# A nanobody against a Streptomyces YCII-related domain-containing protein

The target was a YCII-related domain-containing protein from Streptomyces.

Target sequence: MYLVHLRLLPHPEGEQLPASTAALLTQGRDADADRIEHVSLHADAQPCPVVGVYVQAANLERAEAAAERAWTRAVVAHPPLAQWKLLSAEVPLLRPDLDE

Starting nanobody, numbered sequentially along the chain: QVQLVESGGGSVQAGGSLRLSCAASGSTFSIEAMGWFRQAPGKEREGVAALMKSDGDTYYANSVKGRFTVSLDNAKNTVYLQMNSLKPEDTALYYCAALERRSGRLGAINFTIYWGQGTQVTVSA

Folding the sequences together gives this model.
Amino acid sequence: MYLVHLRLLPHPEGEQLPASTAALLTQGRDADADRIEHVSLHADAQPCPVVGVYVQAANLERAEAAAERAWTRAVVAHPPLAQWKLLSAEVPLLRPDLDE
Amino acid sequence: QVQLVESGGGSVQAGGSLRLSCAASGSTFSIEAMGWFRQAPGKEREGVAALMKSDGDTYYANSVKGRFTVSLDNAKNTVYLQMNSLKPEDTALYYCAALERRSGRLGAINFTIYWGQGTQVTVSA
């Protein structure tokens, strides 16, 4: 299990990240290889909004890719999300080096 | 910078099939996903199906799963929507959409949505 932080630029008009964003990130998947288990929204995080994406994946690189793809799918499903530009999709504190 | 041209709409009786096509042209190398939205009179535009170019991953609205199939011809930058077992509730203006992903200043990722003009699908009882 990996935690990936999606760091977003604030909305240009100051709007808050919609609460529905978490559901959009977890729905509509056809691929089973990497699973999004949970999403946490940190709309008030400083200096920028953060979305925490918990991914069951084989490695860190796959987890980060799966989280970014989930954001892309969410934007496709709900185009107003494109107003929050994606700065990064990174595992912030976890090193999986003991895994192998 | 991206132009989307839809085709394949029309009228059909319930239970029938239609296939929509949407060809993207222009600066298409940054297109990451293509898909279909629809809007019925008096309703909000809703997502129907989408496909990511990088891995072929797909998304479907629950109302169309098992009946609609999205596919992509990468060489032609053309997305298709095969619509089977059509119902009167599927009557709507269907829009093609393309999602462009670009790295902006400071490394931020910008998404831009391009929309087609729409093609009418009418399903009679």

Every structure and every effect on binding described here came from computation, not from experiment.

## The CDRs and the target's helical face

Round 1 combined Y59E in CDR2 with R101I and F111I in CDR3. The binder's Y59 had rested on target A77, R101 had formed a salt bridge with target E68, and F111 had lain against target W71, T72 and V75. The set was a predicted downgrade to binding, and no reliable pose emerged. Losing an ion pair and two aromatic rings at once could account for that, but no single change could be blamed.

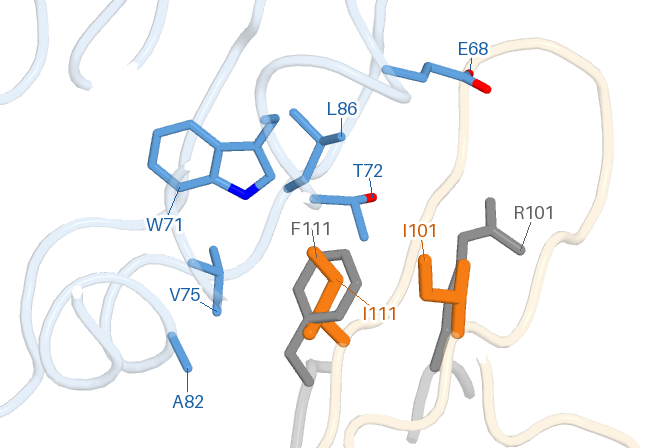
F111I and R101I near target E68, W71, T72 and V75, with old side chains in gray, new ones in orange and target residues in blue. These views use one predicted model apiece and draw its polar contacts as dashes; the text follows the consensus of the predictions, so the two can differ.

Round 2 tried E32Y, D57N and Y59W. The binder's E32, in CDR1, had leaned on target T72, while D57 paired with target R73 and Y59 met target A77. Introducing these changes lowered the predicted affinity. The variant could not be placed with confidence, so it was unclear whether the added bulk or the lost charges mattered.

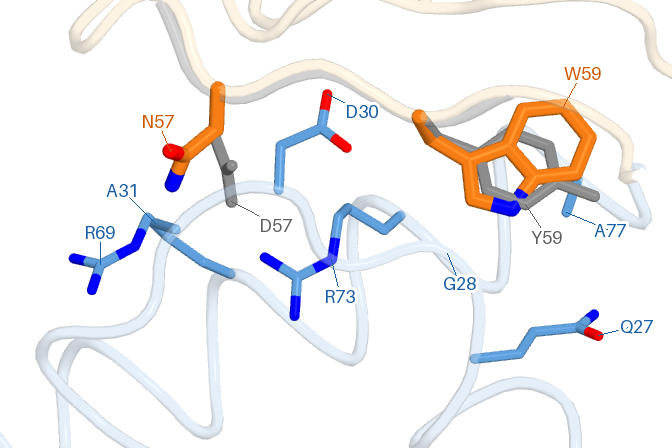
Y59W and D57N laid onto the earlier design's pose, near target D30, R73 and A77.

Round 3 made Y59Q alone, again replacing the ring that sat on target A77. With this change, the computed affinity rose, and the variant became the parent. The glutamine only brushed target R73, V76 and A77, which hardly explained the gain. Perhaps a slimmer, flexible side chain let the neighboring surfaces settle together.

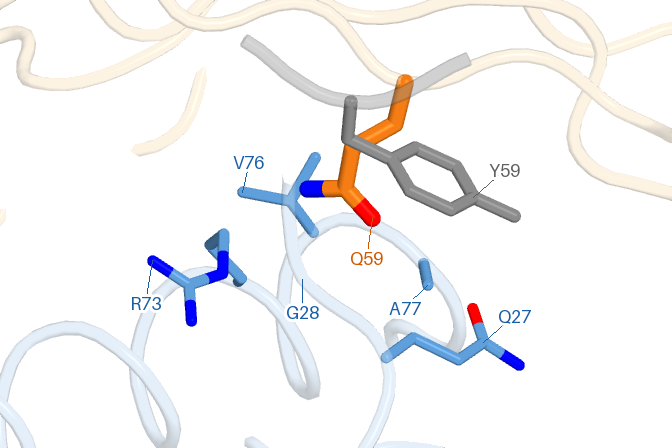
Y59Q beside target R73, V76 and A77.

## CDR3 and the surface around target V75 and V76

Round 4 made I113F near the end of CDR3, where the isoleucine had touched target P79. This was a large predicted upgrade, and it joined Q59 in the parent. The phenylalanine kept P79 and reached target V75 as well. Aromatic faces stack well on proline, and the longer side chain probably covered a nonpolar patch that isoleucine could not span.

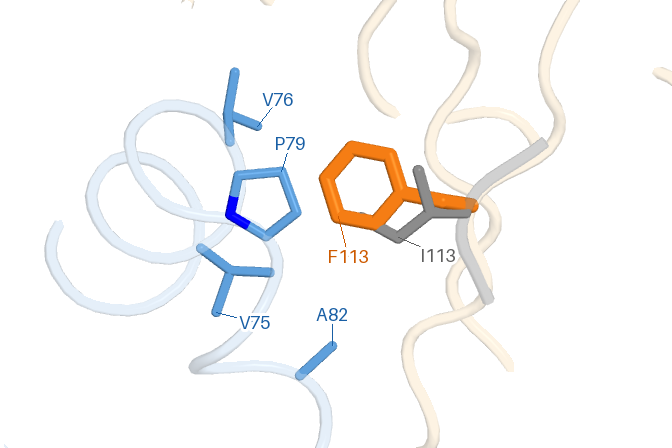
I113F among target V75, V76, P79 and A82.

Round 5 combined D57L, L99I and I109L. In this parent, the binder's D57 sat close to a like charge, target D30, and L99 lay on target V75. Its I109 both rested against target L86 and made a backbone-to-backbone hydrogen bond with it. The changes reduced the modelled affinity and were dropped. L57 grazed target D32, I99 moved from V75 to V76, and L109 kept its hold on L86 while also meeting target E68. Either the lost V75 contact or a greasy side chain beside that carboxylate might have been costly.

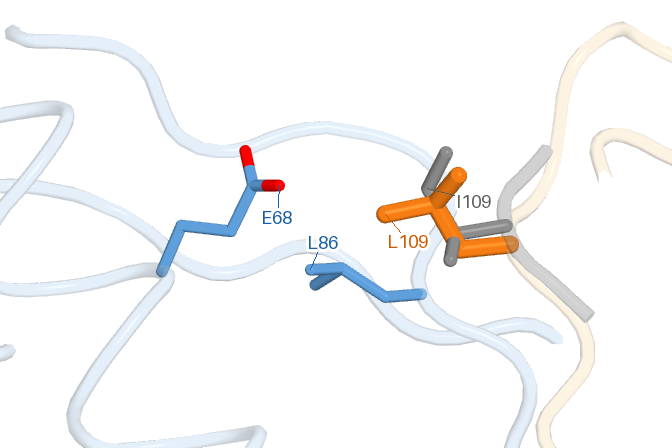
I109L next to target E68 and L86.

Round 6 made A33L in CDR1, where the alanine had only just reached target V76. With leucine there, the predicted affinity fell sharply. L33 did press on V76, as now did the binder's F37 and Q59, but its M52 lost target T72 and its L99 lost target V75. The extra bulk seemed to act as a wedge, buying contact with one valine at the expense of the surrounding fit.

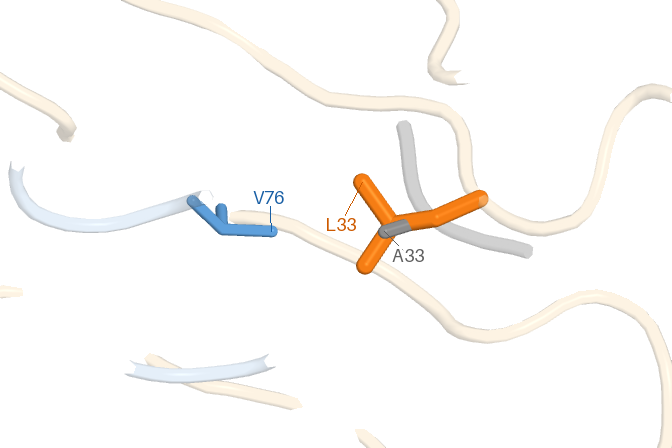
A33L facing target V76.

Round 7 brought together Q59Y, F111Y and F113I. The parent's Q59 lay along target R73, F111 covered target T72 and V75, and F113 covered target V75 and P79. The combination was a large predicted downgrade and gave no dependable pose. It undid both earlier gains, so the hydroxyl added at 111 could not be judged separately.

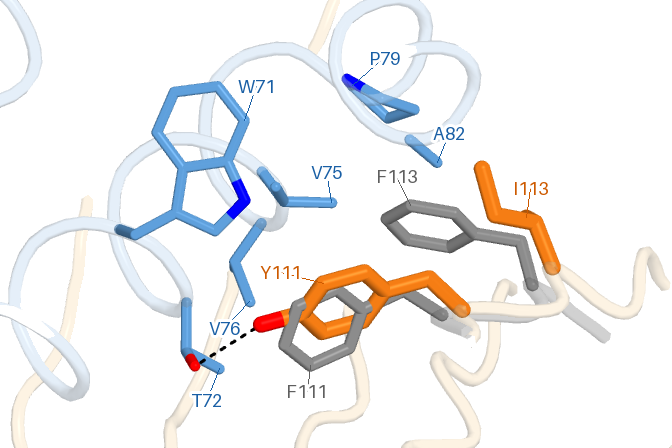
F111Y and F113I near target W71, T72, V75 and P79.

## CDR2 and the base of CDR3

Round 8 made M52L, replacing a CDR2 methionine that lay across target T72 and R73. Introducing leucine left the expected affinity about the same, and the parent was kept. L52 held R73 but not T72, while the binder's A108 picked up target L9. The position apparently tolerated either of these similarly sized hydrophobic side chains.

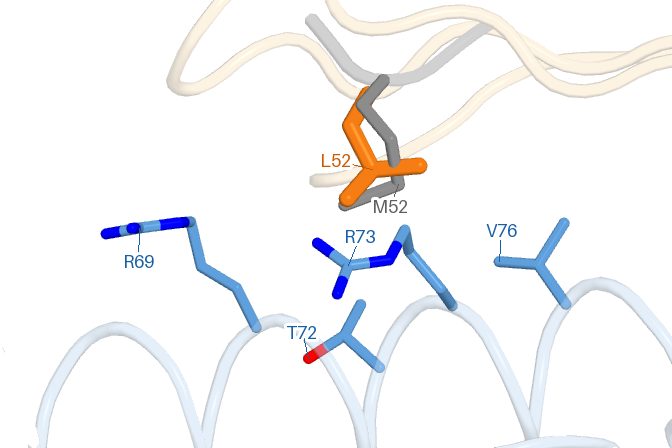
M52L near target R69, T72, R73 and V76.

Round 9 put F113R in place of the ring on target V75 and P79. With arginine there, the computed affinity dropped steeply, and no convincing pose remained. A charged group would probably be poorly compensated against valine and proline, which offer it no side-chain partner.

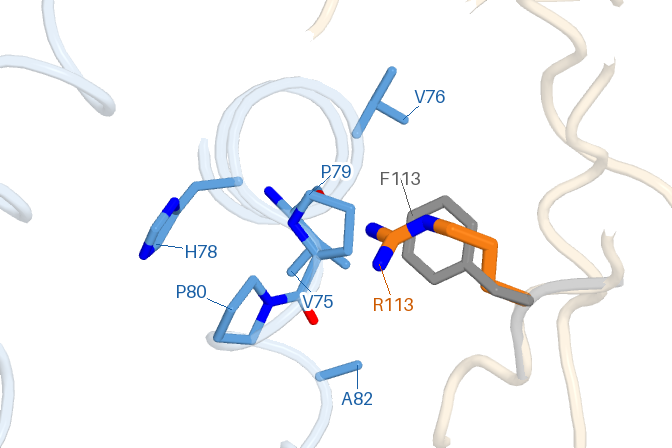
F113R laid onto the earlier design's pose, near target V75, P79 and A82.

Round 10 made D57A, removing the binder's acid from the vicinity of target D30. The change was predicted to be neutral and was not carried forward. A57 made no lasting contact with the target. The aspartate had been near both an acid and target R73 in different models, so attraction and repulsion may have roughly cancelled.

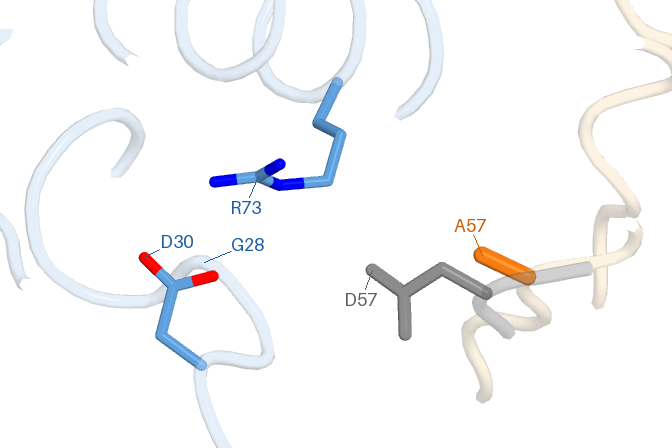
D57A near target G28, D30 and R73.

Round 11 combined E32D, Q59Y and S103T. The binder's E32 had touched target T72 and Q59 had touched target R73, while S103 in CDR3 had no persistent partner. Together they lowered the predicted affinity. The shortened acid at 32 scarcely reached T72, Y59 returned to target A77, and T103 remained out of contact. Reversing round 3 was a plausible cause, as was the lost reach at 32.

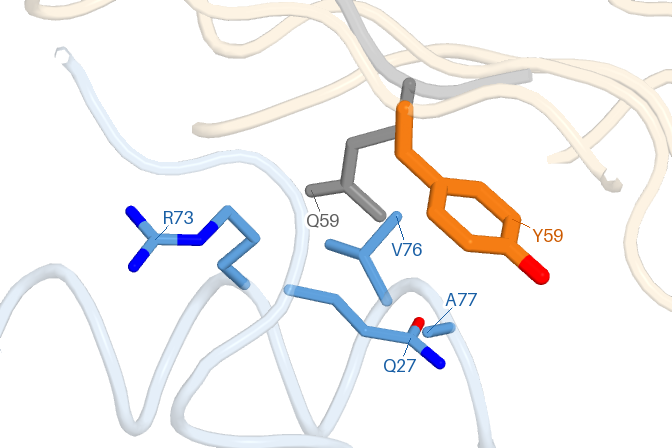
Q59Y beside target R73, V76 and A77.

Round 12 made G107R, I109A and F113K, all in CDR3. G107 had skimmed target L86 and L87, I109 had been packed and backbone-bonded to L86, and F113 had sat on target V75 and P79. With this set, the modelled affinity fell a long way, and the binder found no trustworthy pose. A positive charge at 113 echoed round 9, though the other changes may have contributed.

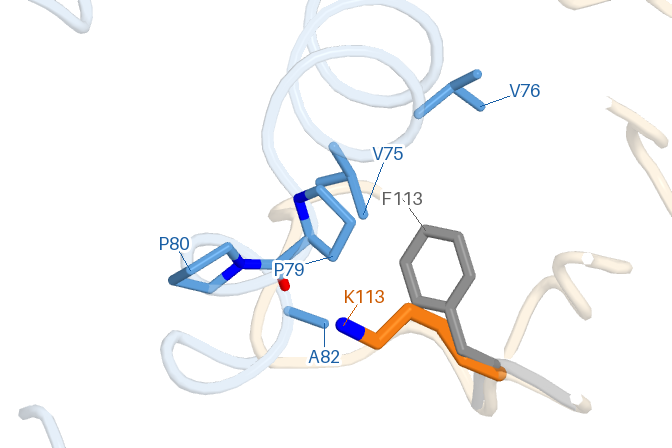
F113K laid onto the earlier design's pose, near target V75, P79 and A82.

## The target's helices and neighboring strand

Round 13 combined D55Y in CDR2 with A108Q and F111Q in CDR3. D55 had made only glancing contact with target R69, A108 had rested on target L87, and F111 on target T72 and V75. The set was a predicted upgrade and became the parent, keeping Q59 and F113.

Y55 now lay against R69, Q108 stretched over target L9, K85 and L87, and Q111 hydrogen-bonded to target W71 and T72. The binder's I109 lost its packing on target L86 but kept the backbone bond. Tyrosine suits arginine's long, flat side chain, and glutamine offers both reach and a hydrogen-bonding amide. Any of these could have helped, but none was tested alone.

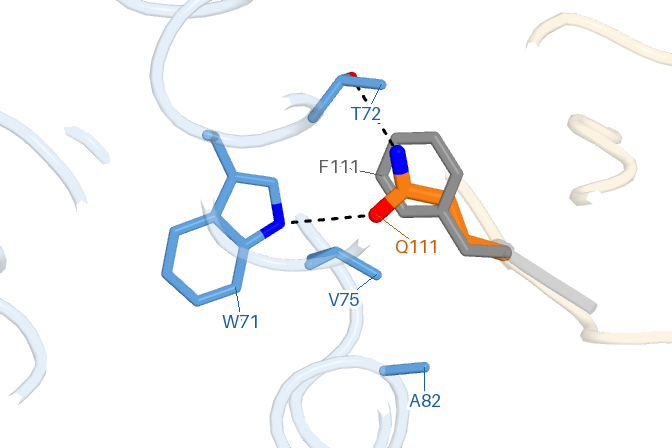
F111Q among target W71, T72, V75 and A82.

Round 14 made F113I by itself, at a point when the ring spanned target V75, P79 and A82. Restoring isoleucine greatly lowered the predicted affinity. The pose shifted, and I113 had no stable contact with the target. This mirrored round 4 and suggested that the ring helped fix the whole binder's orientation.

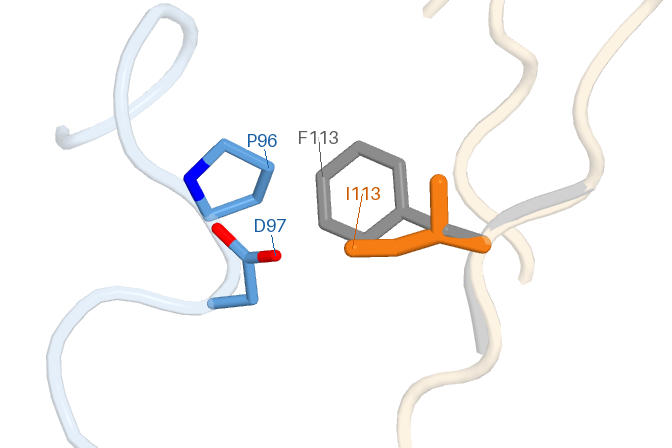
F113I with the old binder laid onto the new pose, showing target P96 and D97.

Round 15 tried Y55P, G107I and F113G. Y55 had lain on target R69, G107 had lightly touched target L87, and F113 had covered target V75, P79 and A82. With these changes, the expected affinity fell heavily, and no pose could be trusted. Stripping the side chain from 113 was probably enough, although proline at 55 and the loss of glycine at 107 could also have strained the loops.

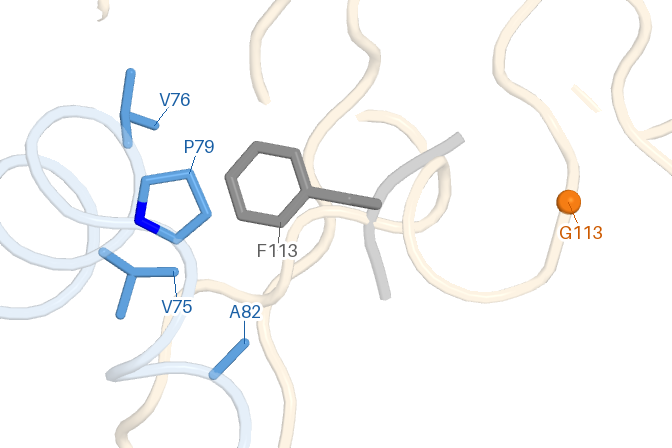
F113G laid onto the earlier design's pose, near target V75, P79 and A82.

## Around target E68 and T72

Round 16 made R101H, replacing the CDR3 arginine that paired with target E68. This was a large predicted downgrade. The salt bridge disappeared and H101 settled on target T72, while the binder's E32 lost its contact with that threonine and Q111 lost its hydrogen bond to it. I109 regained packing on target L86, evidently too little to compensate. Shorter and mostly uncharged, histidine seemed both to miss the acid and to disturb its neighbors.

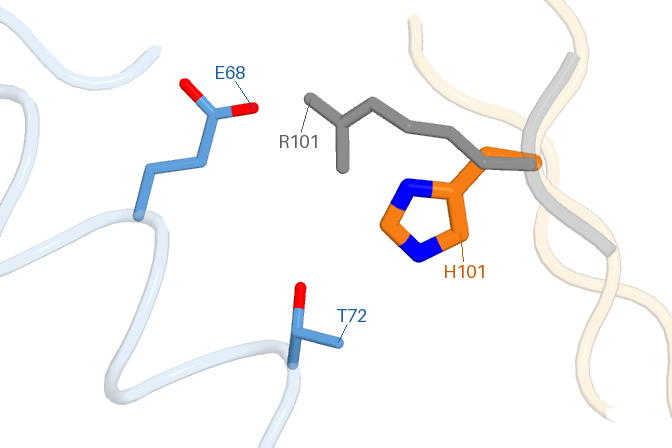
R101H near target E68 and T72.

Round 17 made I109F, where the isoleucine had engaged target L86 through its backbone hydrogen bond. Introducing phenylalanine cut the computed affinity sharply. The bond survived, and the ring lay against both L86 and target E68, so lost contacts at this position were not the explanation. Leucine had also reached E68 in round 5, which hinted that nonpolar bulk there interfered with the acid's solvation or its pairing with the binder's R101.

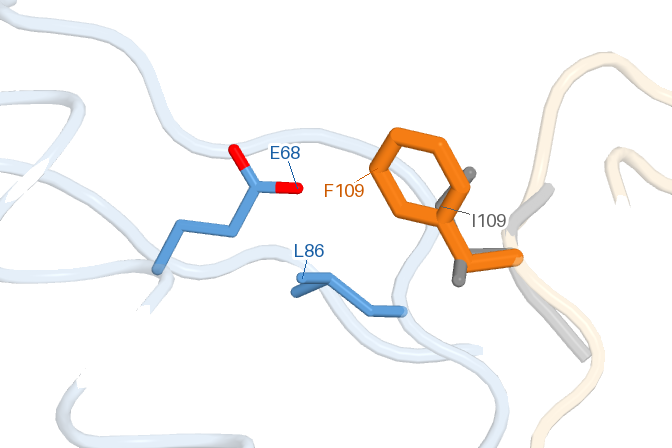
I109F next to target E68 and L86.

Round 18 made E32N, replacing the binder's glutamate that leaned on target T72. With asparagine there, the predicted affinity fell markedly. N32 hardly reached T72, just like the aspartate in round 11. Both are a carbon shorter than glutamate, so length probably mattered, though the lost charge may have added to the cost.

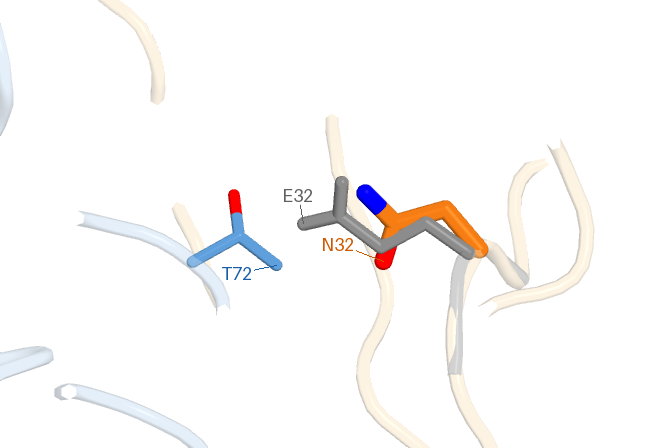
E32N beside target T72.

## The assembled interface

The best design was the parent from round 13, carrying D55Y, Y59Q, A108Q, F111Q and I113F. It had a confidently modelled interface and was predicted to bind far better than the starting nanobody.

Final sequence: QVQLVESGGGSVQAGGSLRLSCAASGSTFSIEAMGWFRQAPGKEREGVAALMKSYGDTQYANSVKGRFTVSLDNAKNTVYLQMNSLKPEDTALYYCAALERRSGRLGQINQTFYWGQGTQVTVSA

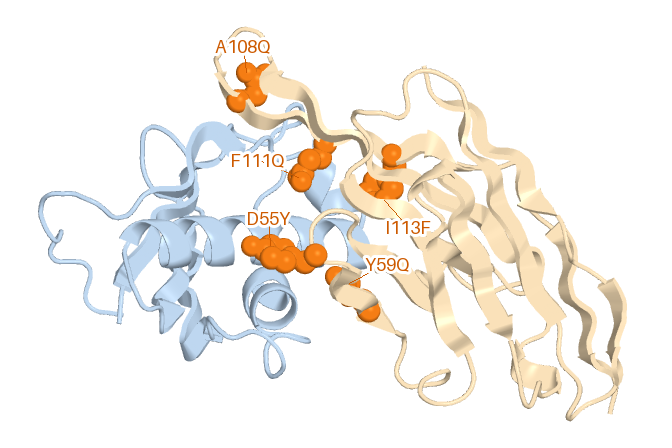
The whole final complex, with the target in pale blue, the binder in pale orange and side chains that differ from the start as orange spheres.

For this target, the predictions favored a binder that covered the nonpolar patch at V75, P79 and A82. Phenylalanine at binder position 113 had the clearest support, flanked by L99 on V75 and by framework F37 and W115 on P79. Isoleucine and arginine were poor substitutes at 113, as were the combinations containing lysine or glycine.

Along the rest of the helical face, the models preferred arginine at 101 to pair with target E68, the reach of glutamate at 32 toward target T72, and glutamine over tyrosine at 59 near target R73. Position 52 accepted methionine or leucine, and the acid at 57 was dispensable when tested, although it paired with R73 in the final model. Y55 on target R69, Q108 over target L9, K85 and L87, and Q111 bonding to target W71 and T72 were supported only as a group.

At the strand, the favored design kept isoleucine at 109, with its backbone bonded to target L86. The predictions argued against added bulk at 33 or 109, where new contacts came with weaker modelled binding, and against shorter side chains at 32 or 101.